Learning what a nanobody needs to hold an NTP transferase domain

The target is a MobA-like NTP transferase domain-containing protein from Ignavibacteriota, and the binder is a nanobody, a single antibody domain with three variable loops, CDR1 to CDR3.

Target sequence: MDIKKLHITGIILTAGHSGRMNSFKPLLKLNDGKTFIQNIAGKLIQVCDEVIIVTGFKSNEIEENLNSIKQKEKLRFVFNENYQSGMFTSLQAGLKEANSQWHLYHFVDQPSLPLSFYSDFIKQIDNQFNWIQPINNNRKGHPILFDDFVKNKILEISIDKTLRDVTQDNSIKKKFWECDTDLIFQDLDSPKDYKRTKNNLT

Starting nanobody sequence: QVQLVEYGGGSVQAGGYLRLSCVASGSLSNIYASGWYRQAPGKERELVASIDWRGSTEYADSVKGRFTISRDNAKNTVYLQMNSLKPEDTAVYYCAAVPITDGNKDYWGQGTQVTVSS

Both chains are numbered sequentially as shown. The structures are computer models, and the verdicts on binding are computed from those models; nothing here has been measured in a lab.

Good or bad for binding: isoleucine 31 to aspartate, tyrosine 32 to glutamate, serine 34 to leucine (all CDR1) and arginine 54 to aspartate (CDR2), made together in the starting nanobody, our first template?

Result: Bad, and by a large margin, according to the prediction. The template stays as it was. Its Tyr32 lies against Lys5 and Leu6 of the target, while Ser34 and Arg54 make only marginal contacts and Ile31 none that is steady. For the mutant, the model no longer settles on a reliable way of docking. Swapping an aromatic ring for a charged side chain beside Leu6 may contribute, but with four mutations at once none can be singled out.

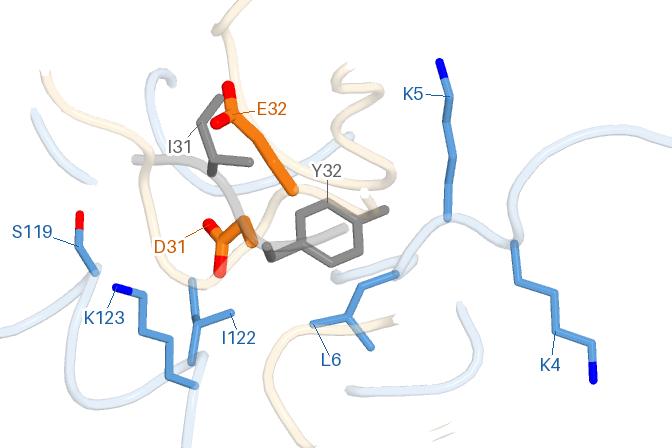
Tyrosine 32 to glutamate and isoleucine 31 to aspartate, laid onto the earlier design's pose, with the old side chains in gray, the new ones in orange and target residues including Lys5, Leu6 and Lys123 in blue. These views use one predicted model apiece and draw its polar contacts as dashes; the text goes by what most predictions agree on, which may be fewer bonds.

Tell me whether serine 50 to proline, in CDR2, affects how the binder binds the target.

Result: It seems to: predicted binding weakens, so the template is unchanged. Ser50 sits against the target's Ile3, and Pro50 still does. The losses are elsewhere, in CDR1: the backbone hydrogen bond from Ser29 to Lys123 goes, and so does the contact of Tyr32 with Lys5 and Leu6. Proline is rigid, so it may disturb the way neighboring loops settle, though the contacts alone don't prove that.

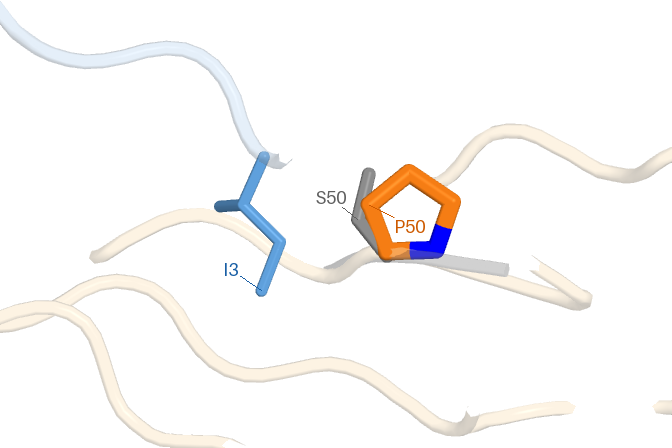
Serine 50 to proline, beside Ile3 of the target.

Is this mutant a worse binder than the template after aspartate 106 to glutamate, in CDR3?

Result: Yes, it is predicted to bind worse, and the template stays. Asp106 forms a salt bridge with the target's Lys5. Glutamate carries the same charge on a longer side chain, yet here it only rests against Lys5, and the whole pose shifts. Tyr32 gains a contact with Lys4 and Asn104 one with Lys5, while Ser29 loses its backbone hydrogen bond to Lys123 and Val98 its contact with Ile3. The likely lesson is that matching the charge is not enough when the length changes.

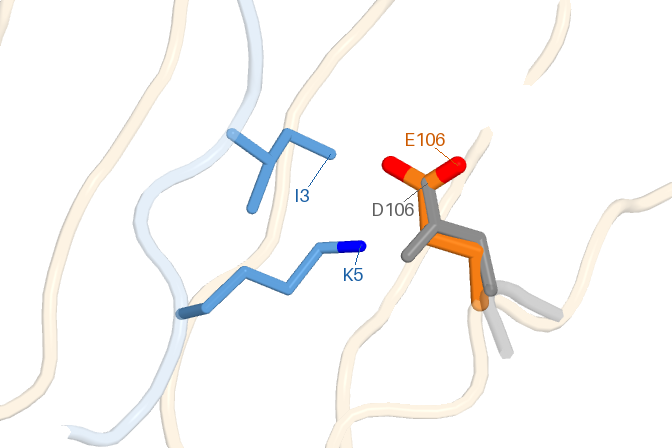
Aspartate 106 to glutamate, with the old binder laid onto the new pose, near Ile3 and Lys5 of the target.

Is it harmful or helpful to the complex with the target to combine serine 29 to histidine, asparagine 30 to aspartate and tyrosine 32 to tryptophan in CDR1 with arginine 54 to histidine in CDR2?

Result: Helpful, by prediction. All four mutations are carried forward into a new template. His29 keeps the backbone hydrogen bond to Lys123 and adds one from its side chain. Asp30 comes loosely near Ser119 and Lys123. Trp32 covers Leu6, though it gives up Lys5. The clearest change is at 54, where arginine made only slight contact with Ile125 and Asp126: the histidine side chain hydrogen-bonds to the backbone of Lys123 and Ile125 and rests against Ile125 and Asp126. Better use of that loop is a plausible reason, but the four mutations are not separated.

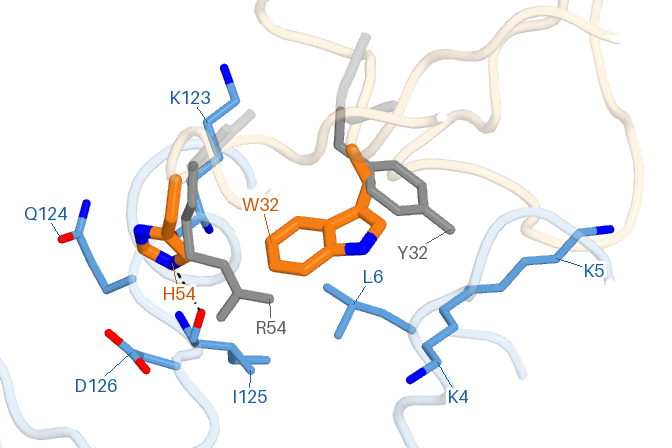
Tyrosine 32 to tryptophan and arginine 54 to histidine, with target residues including Leu6, Lys123, Ile125 and Asp126.

Briefly: threonine 101 to isoleucine plus aspartate 106 to valine, both in CDR3, and binding?

Result: Improves it, the model predicts, and both mutations join the template. Thr101 touches the target's Val47; Ile101 turns to Leu115 instead, a greasy side chain meeting another. Asp106 gives up its salt bridge with Lys5, and Val106 has only a faint contact there. Asp102 also gains a backbone-to-backbone hydrogen bond with Gln46. Perhaps the salt bridge was worth little, since an exposed lysine is already well satisfied by water, but this pair alone cannot say which mutation helps.

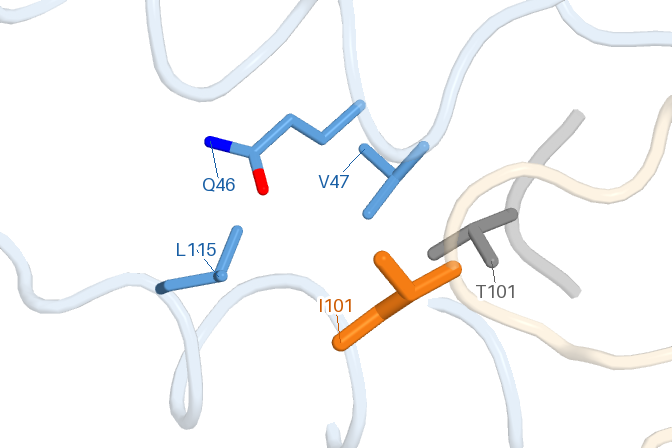
Threonine 101 to isoleucine, near Gln46, Val47 and Leu115 of the target.

Good or bad for binding: histidine 54 to leucine in CDR2 with aspartate 102 to asparagine in CDR3?

Result: Neither good nor bad; predicted binding is about the same, and the template stays. Leu54 loses the side-chain hydrogen bonds that His54 makes to the backbone of Lys123 and Ile125, keeping only contact with Asp126. Trp53 next door picks up a hydrogen bond to the backbone of Lys123, which may offset part of that loss. Asn102 keeps the hydrogen bonds of Asp102 to Gln46 and Gln71, as a similarly sized polar side chain plausibly can.

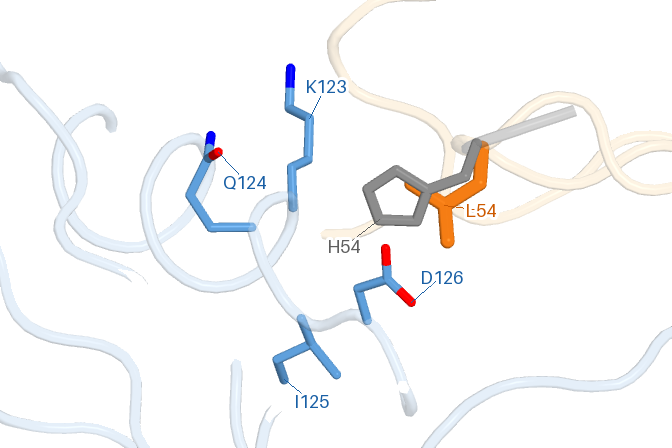
Histidine 54 to leucine, near Lys123, Gln124, Ile125 and Asp126 of the target.

Tell me whether glycine 103 to glutamine, in CDR3, affects how the binder binds the target.

Result: It doesn't appear to, as far as the prediction goes, so the template is kept. Gly103 has no side chain and only grazes Lys5. Gln103 reaches Leu6, resting against it and hydrogen-bonding to its backbone, and Trp32 gains a hydrogen bond to the backbone of Lys4. On paper that is a richer interface, yet no gain is predicted. One possible reason is that pinning down a flexible glycine and a long side chain costs about what the new contacts return.

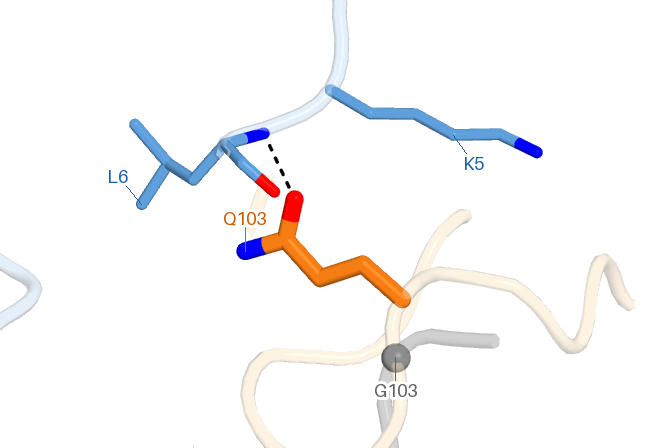
Glycine 103 to glutamine, near Lys5 and Leu6 of the target.

Is this mutant a worse binder than the template after histidine 29 to alanine and serine 34 to asparagine, both in CDR1?

Result: No, it is predicted to bind about the same, and the template stays. Ala29 still makes the backbone hydrogen bond to Lys123 that His29 makes, which suggests that the backbone matters more here than the imidazole ring. Position 34 touches Ile3 only lightly, whether it is serine or asparagine.

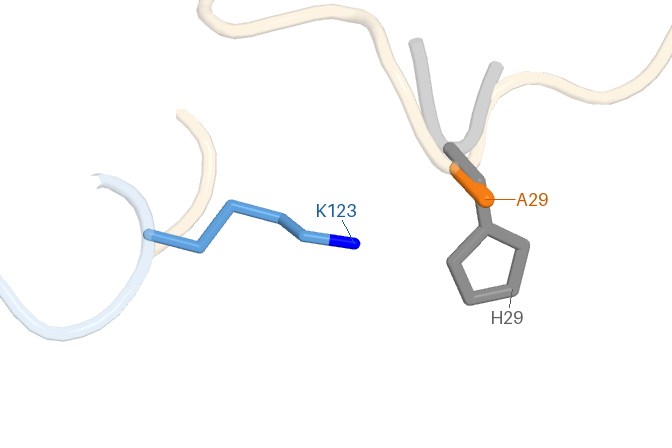
Histidine 29 to alanine, near Lys123 of the target.

Is alanine 96 to tryptophan, at the start of CDR3, harmful or helpful to the complex with the target?

Result: Harmful, and severely so in the prediction; the template is unchanged. Ala96 is small and has only a light contact with Ile3. With tryptophan there, the model finds no dependable placement of the nanobody on the target. The probable reason is size: a bulky double ring has to fit where a single methyl group sat.

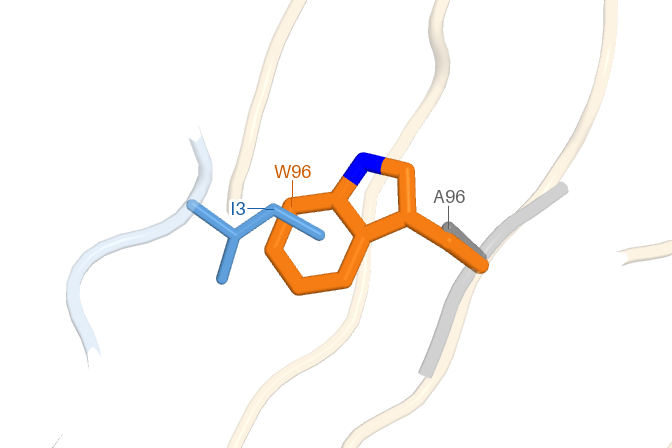
Alanine 96 to tryptophan, laid onto the earlier design's pose, near Ile3 of the target.

Briefly: alanine 33 to glycine and glycine 35 to serine in CDR1, serine 50 to glycine in CDR2 and isoleucine 100 to leucine in CDR3, all together, and binding?

Result: Impairs it badly, by prediction, and the template stays. Ala33, Gly35 and Ser50 all lie lightly around Ile3, while Ile100 sits among Ser119, Ile122 and Lys123. In the mutant, the docked arrangement can no longer be modelled with any certainty. Changes in size and flexibility around Ile3 could be to blame, but the mutations are not tested apart, so the cause remains open.

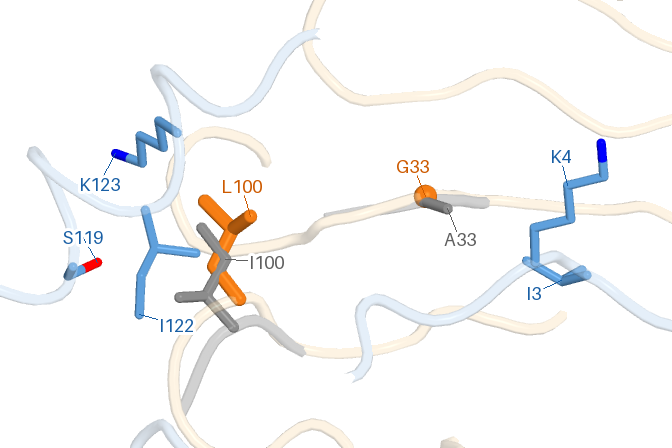
Isoleucine 100 to leucine and alanine 33 to glycine, laid onto the earlier design's pose, with target residues including Ile3, Lys4, Ile122 and Lys123.

Good or bad for binding: isoleucine 100 to tryptophan with isoleucine 101 to phenylalanine, side by side in CDR3?

Result: Bad, the model predicts, so neither is kept. Trp100 holds on to Ile122 and Lys123 and reaches Leu6, but leaves Ser119. Phe101 trades Leu115 for Val47, Ser119 and Ile122. Meanwhile Trp53 loses its contact with Lys123, and Asp102 its backbone hydrogen bond with Gln46, although Trp32 gains one to the backbone of Lys4. Two larger aromatic side chains in a row may crowd the loop; which one does the damage is unknown.

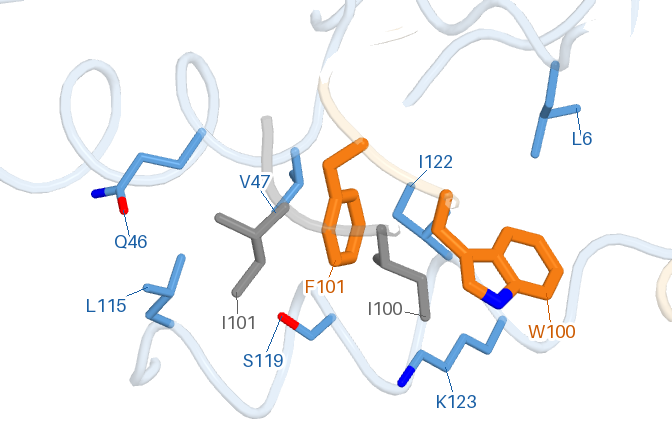
Isoleucine 100 to tryptophan and isoleucine 101 to phenylalanine, with target residues including Leu6, Val47, Leu115 and Ile122.

Tell me whether isoleucine 100 to leucine with aspartate 102 to tyrosine, both in CDR3, affects how the binder binds the target.

Result: It seems to: predicted binding weakens, and the template stays. Leu100 touches the same residues as Ile100, namely Ser119, Ile122 and Lys123. At 102, the hydrogen bonds from aspartate to Gln46 and Gln71 vanish, and tyrosine merely lies against those two glutamines. Losing that polar pairing is the likelier explanation, though the two mutations were made together.

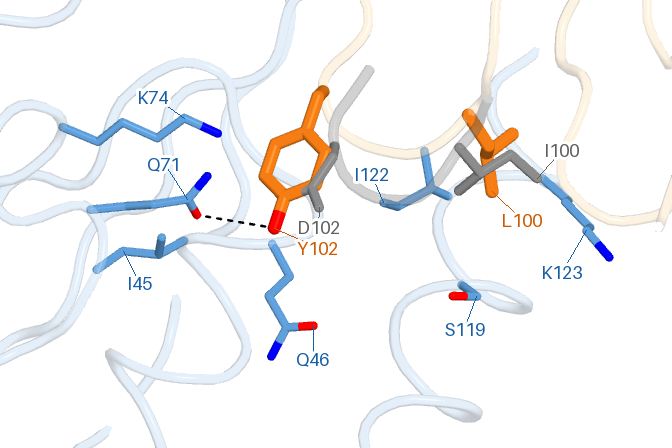
Isoleucine 100 to leucine and aspartate 102 to tyrosine, with target residues including Gln46, Gln71, Ile122 and Lys123.

Is this mutant a worse binder than the template after histidine 54 to tyrosine, in CDR2?

Result: Yes, it is predicted to bind worse, and histidine stays in the template. The contacts don't explain why. Tyr54 still hydrogen-bonds to the backbone of Lys123 and Ile125, adds Gln124, and rests against Ile125 and Asp126. Judged by its contacts alone, it should do at least as well. Any cost must lie in something the contacts don't show.

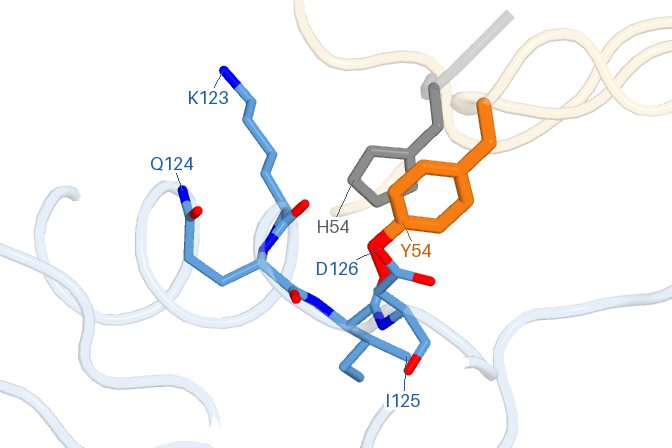
Histidine 54 to tyrosine, near Lys123, Gln124, Ile125 and Asp126 of the target.

Is the pair tryptophan 53 to glycine in CDR2 and valine 98 to arginine in CDR3 harmful or helpful to the complex with the target?

Result: Harmful, with a large predicted loss; the template is unchanged. Trp53 covers Lys123, and Gly53 has nothing to cover it with. Val98 nestles against Ile3 and Lys5. Arg98 still touches both and hydrogen-bonds to the backbone of Ile3, but its positive charge now sits close to that of Lys5, a likely source of repulsion. The pose shifts, and Glu58 loses its salt bridge with Lys4. The share of each mutation is unresolved.

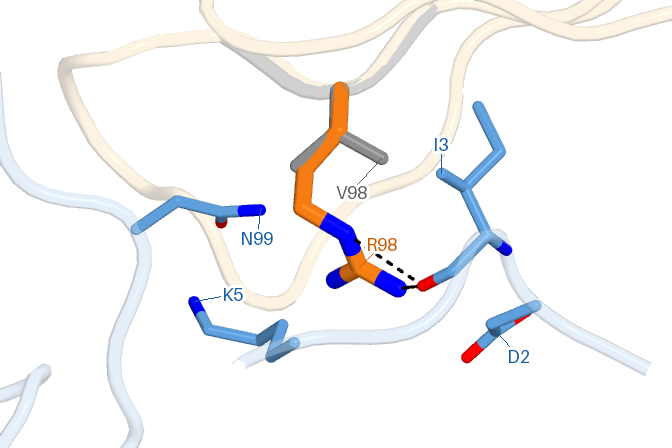
Valine 98 to arginine, with the old binder laid onto the new pose, near Asp2, Ile3, Lys5 and Asn99 of the target.

Briefly: glycine 35 to alanine, at the end of CDR1, and binding?

Result: No effect to speak of in the prediction, and the template stays. Ala35 makes firmer contact with Ile3 than Gly35 does, and Ala33 joins it, but framework residue Leu47 lets go of Ile3. The extra methyl group seems only to reshuffle which binder residues cover the same target side chain.

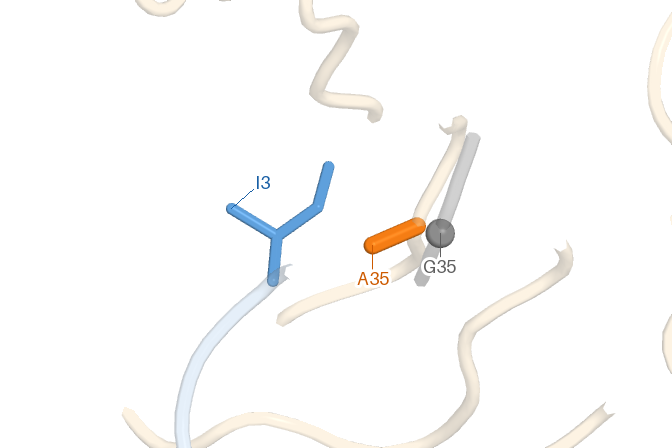
Glycine 35 to alanine, beside Ile3 of the target.

Good or bad for binding: histidine 29 to tyrosine and serine 34 to aspartate, both in CDR1?

Result: Bad, and by a wide margin in the prediction, so the template stays. His29 offers its backbone to Lys123, and Ser34 lies lightly near Ile3. With both changed, the model loses its firm idea of how the nanobody docks. A charge placed near greasy Ile3 is one suspect, given that uncharged asparagine was tolerated at 34, but tyrosine 29 came along with it and cannot be cleared.

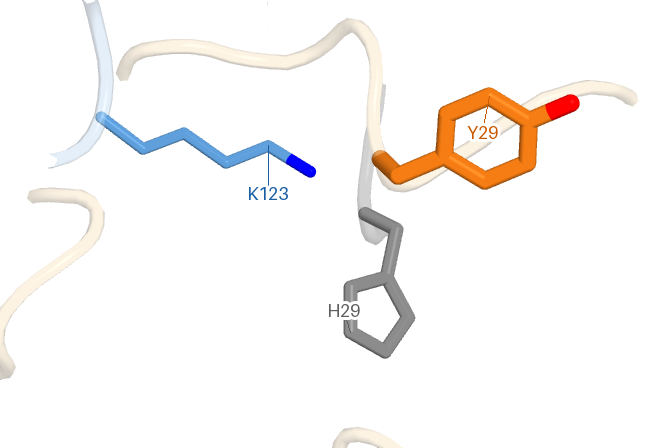
Histidine 29 to tyrosine, laid onto the earlier design's pose, near Lys123 of the target.

Tell me whether isoleucine 100 to phenylalanine, in CDR3, affects how the binder binds the target.

Result: It seems to: predicted binding improves, and phenylalanine 100 enters the template. Ile100 touches Ser119, Ile122 and Lys123; Phe100 leaves Ser119 and reaches Leu6 while keeping the other two. Trp32 gains a hydrogen bond to the backbone of Lys4 and a contact with Asn127, and Ala33 settles against Ile3. Some contacts at 101 and 102 are given up. A flat aromatic ring bridging Leu6 and Ile122 is a reasonable explanation for the gain.

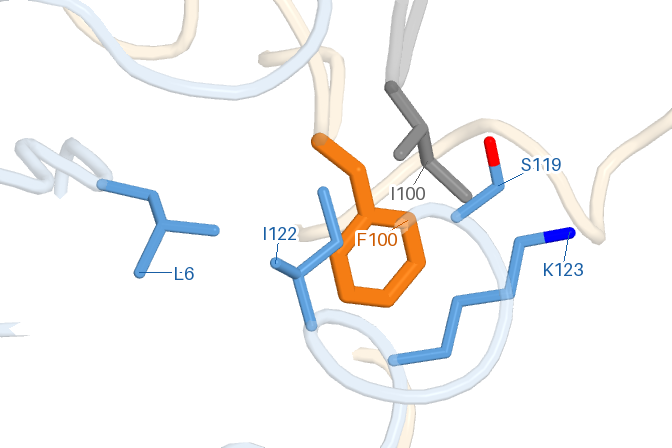
Isoleucine 100 to phenylalanine, near Leu6, Ser119, Ile122 and Lys123 of the target.

Is this mutant a worse binder than the template after valine 106 to aspartate, in CDR3?

Result: Yes, it is predicted to bind worse, and valine stays. This mutation restores the starting residue, and the salt bridge with Lys5 duly returns. Even so, Trp32 loses Asn127, Ala33 loses Ile3, and Gly103 loses a backbone-to-backbone hydrogen bond with Leu6. It seems that an attraction to Lys5 doesn't repay what the neighboring contacts give up.

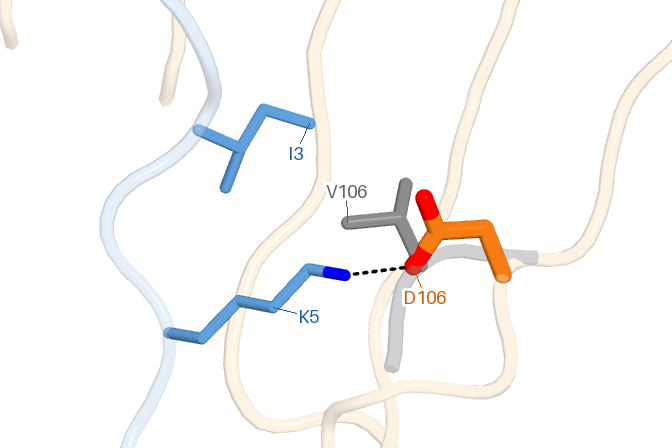
Valine 106 to aspartate, near Ile3 and Lys5 of the target.

The best design overall is therefore the template with phenylalanine 100. Relative to the start it carries histidine 29, aspartate 30, tryptophan 32, histidine 54, phenylalanine 100, isoleucine 101 and valine 106, and it is predicted to bind far better.

Final nanobody sequence: QVQLVEYGGGSVQAGGYLRLSCVASGSLHDIWASGWYRQAPGKERELVASIDWHGSTEYADSVKGRFTISRDNAKNTVYLQMNSLKPEDTAVYYCAAVPFIDGNKVYWGQGTQVTVSS

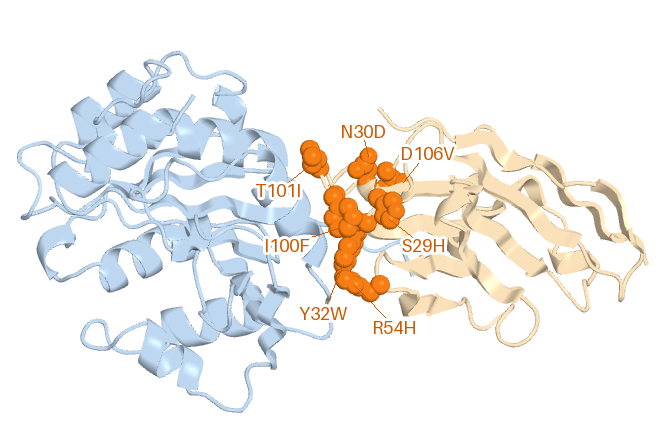
The whole final complex, with the target in pale blue, the binder in pale orange and the side chains that differ from the start as orange spheres.

What does this target want from a binder? The predictions favor covering its greasy patches while respecting its lysines. Ile3 is held by Tyr37, Leu47, Ala33 and Val98, and the positions around it do best with small or greasy side chains: tryptophan at 96 is heavily penalized, proline at 50 is worse, and alanine at 35 is merely tolerated.

Leu6 and Ile122 favor aromatic cover. Phenylalanine at 100 is the clearest single gain, and tryptophan at 32 fits the same picture, though it arrived with other mutations. Bigger is not always better, since tryptophan at 100 beside phenylalanine at 101 is predicted to be worse.

Along Lys123 to Asp126, the backbone of residue 29 matters more than its side chain, as alanine there costs nothing visible. At 54, histidine and leucine look similar, while tyrosine is disfavored for reasons that remain unclear.

Acidic side chains can pair with the lysines, as Glu58 does with Lys4, Asp30 with Lys123 and Asp102 with Lys74 in the final model. But a salt bridge is no guarantee: at 106, facing Lys5, valine is favored over aspartate, and aspartate over glutamate. Avoid adding positive charge near Lys5, bulk at 96 and, more tentatively, negative charge at 32 or 34.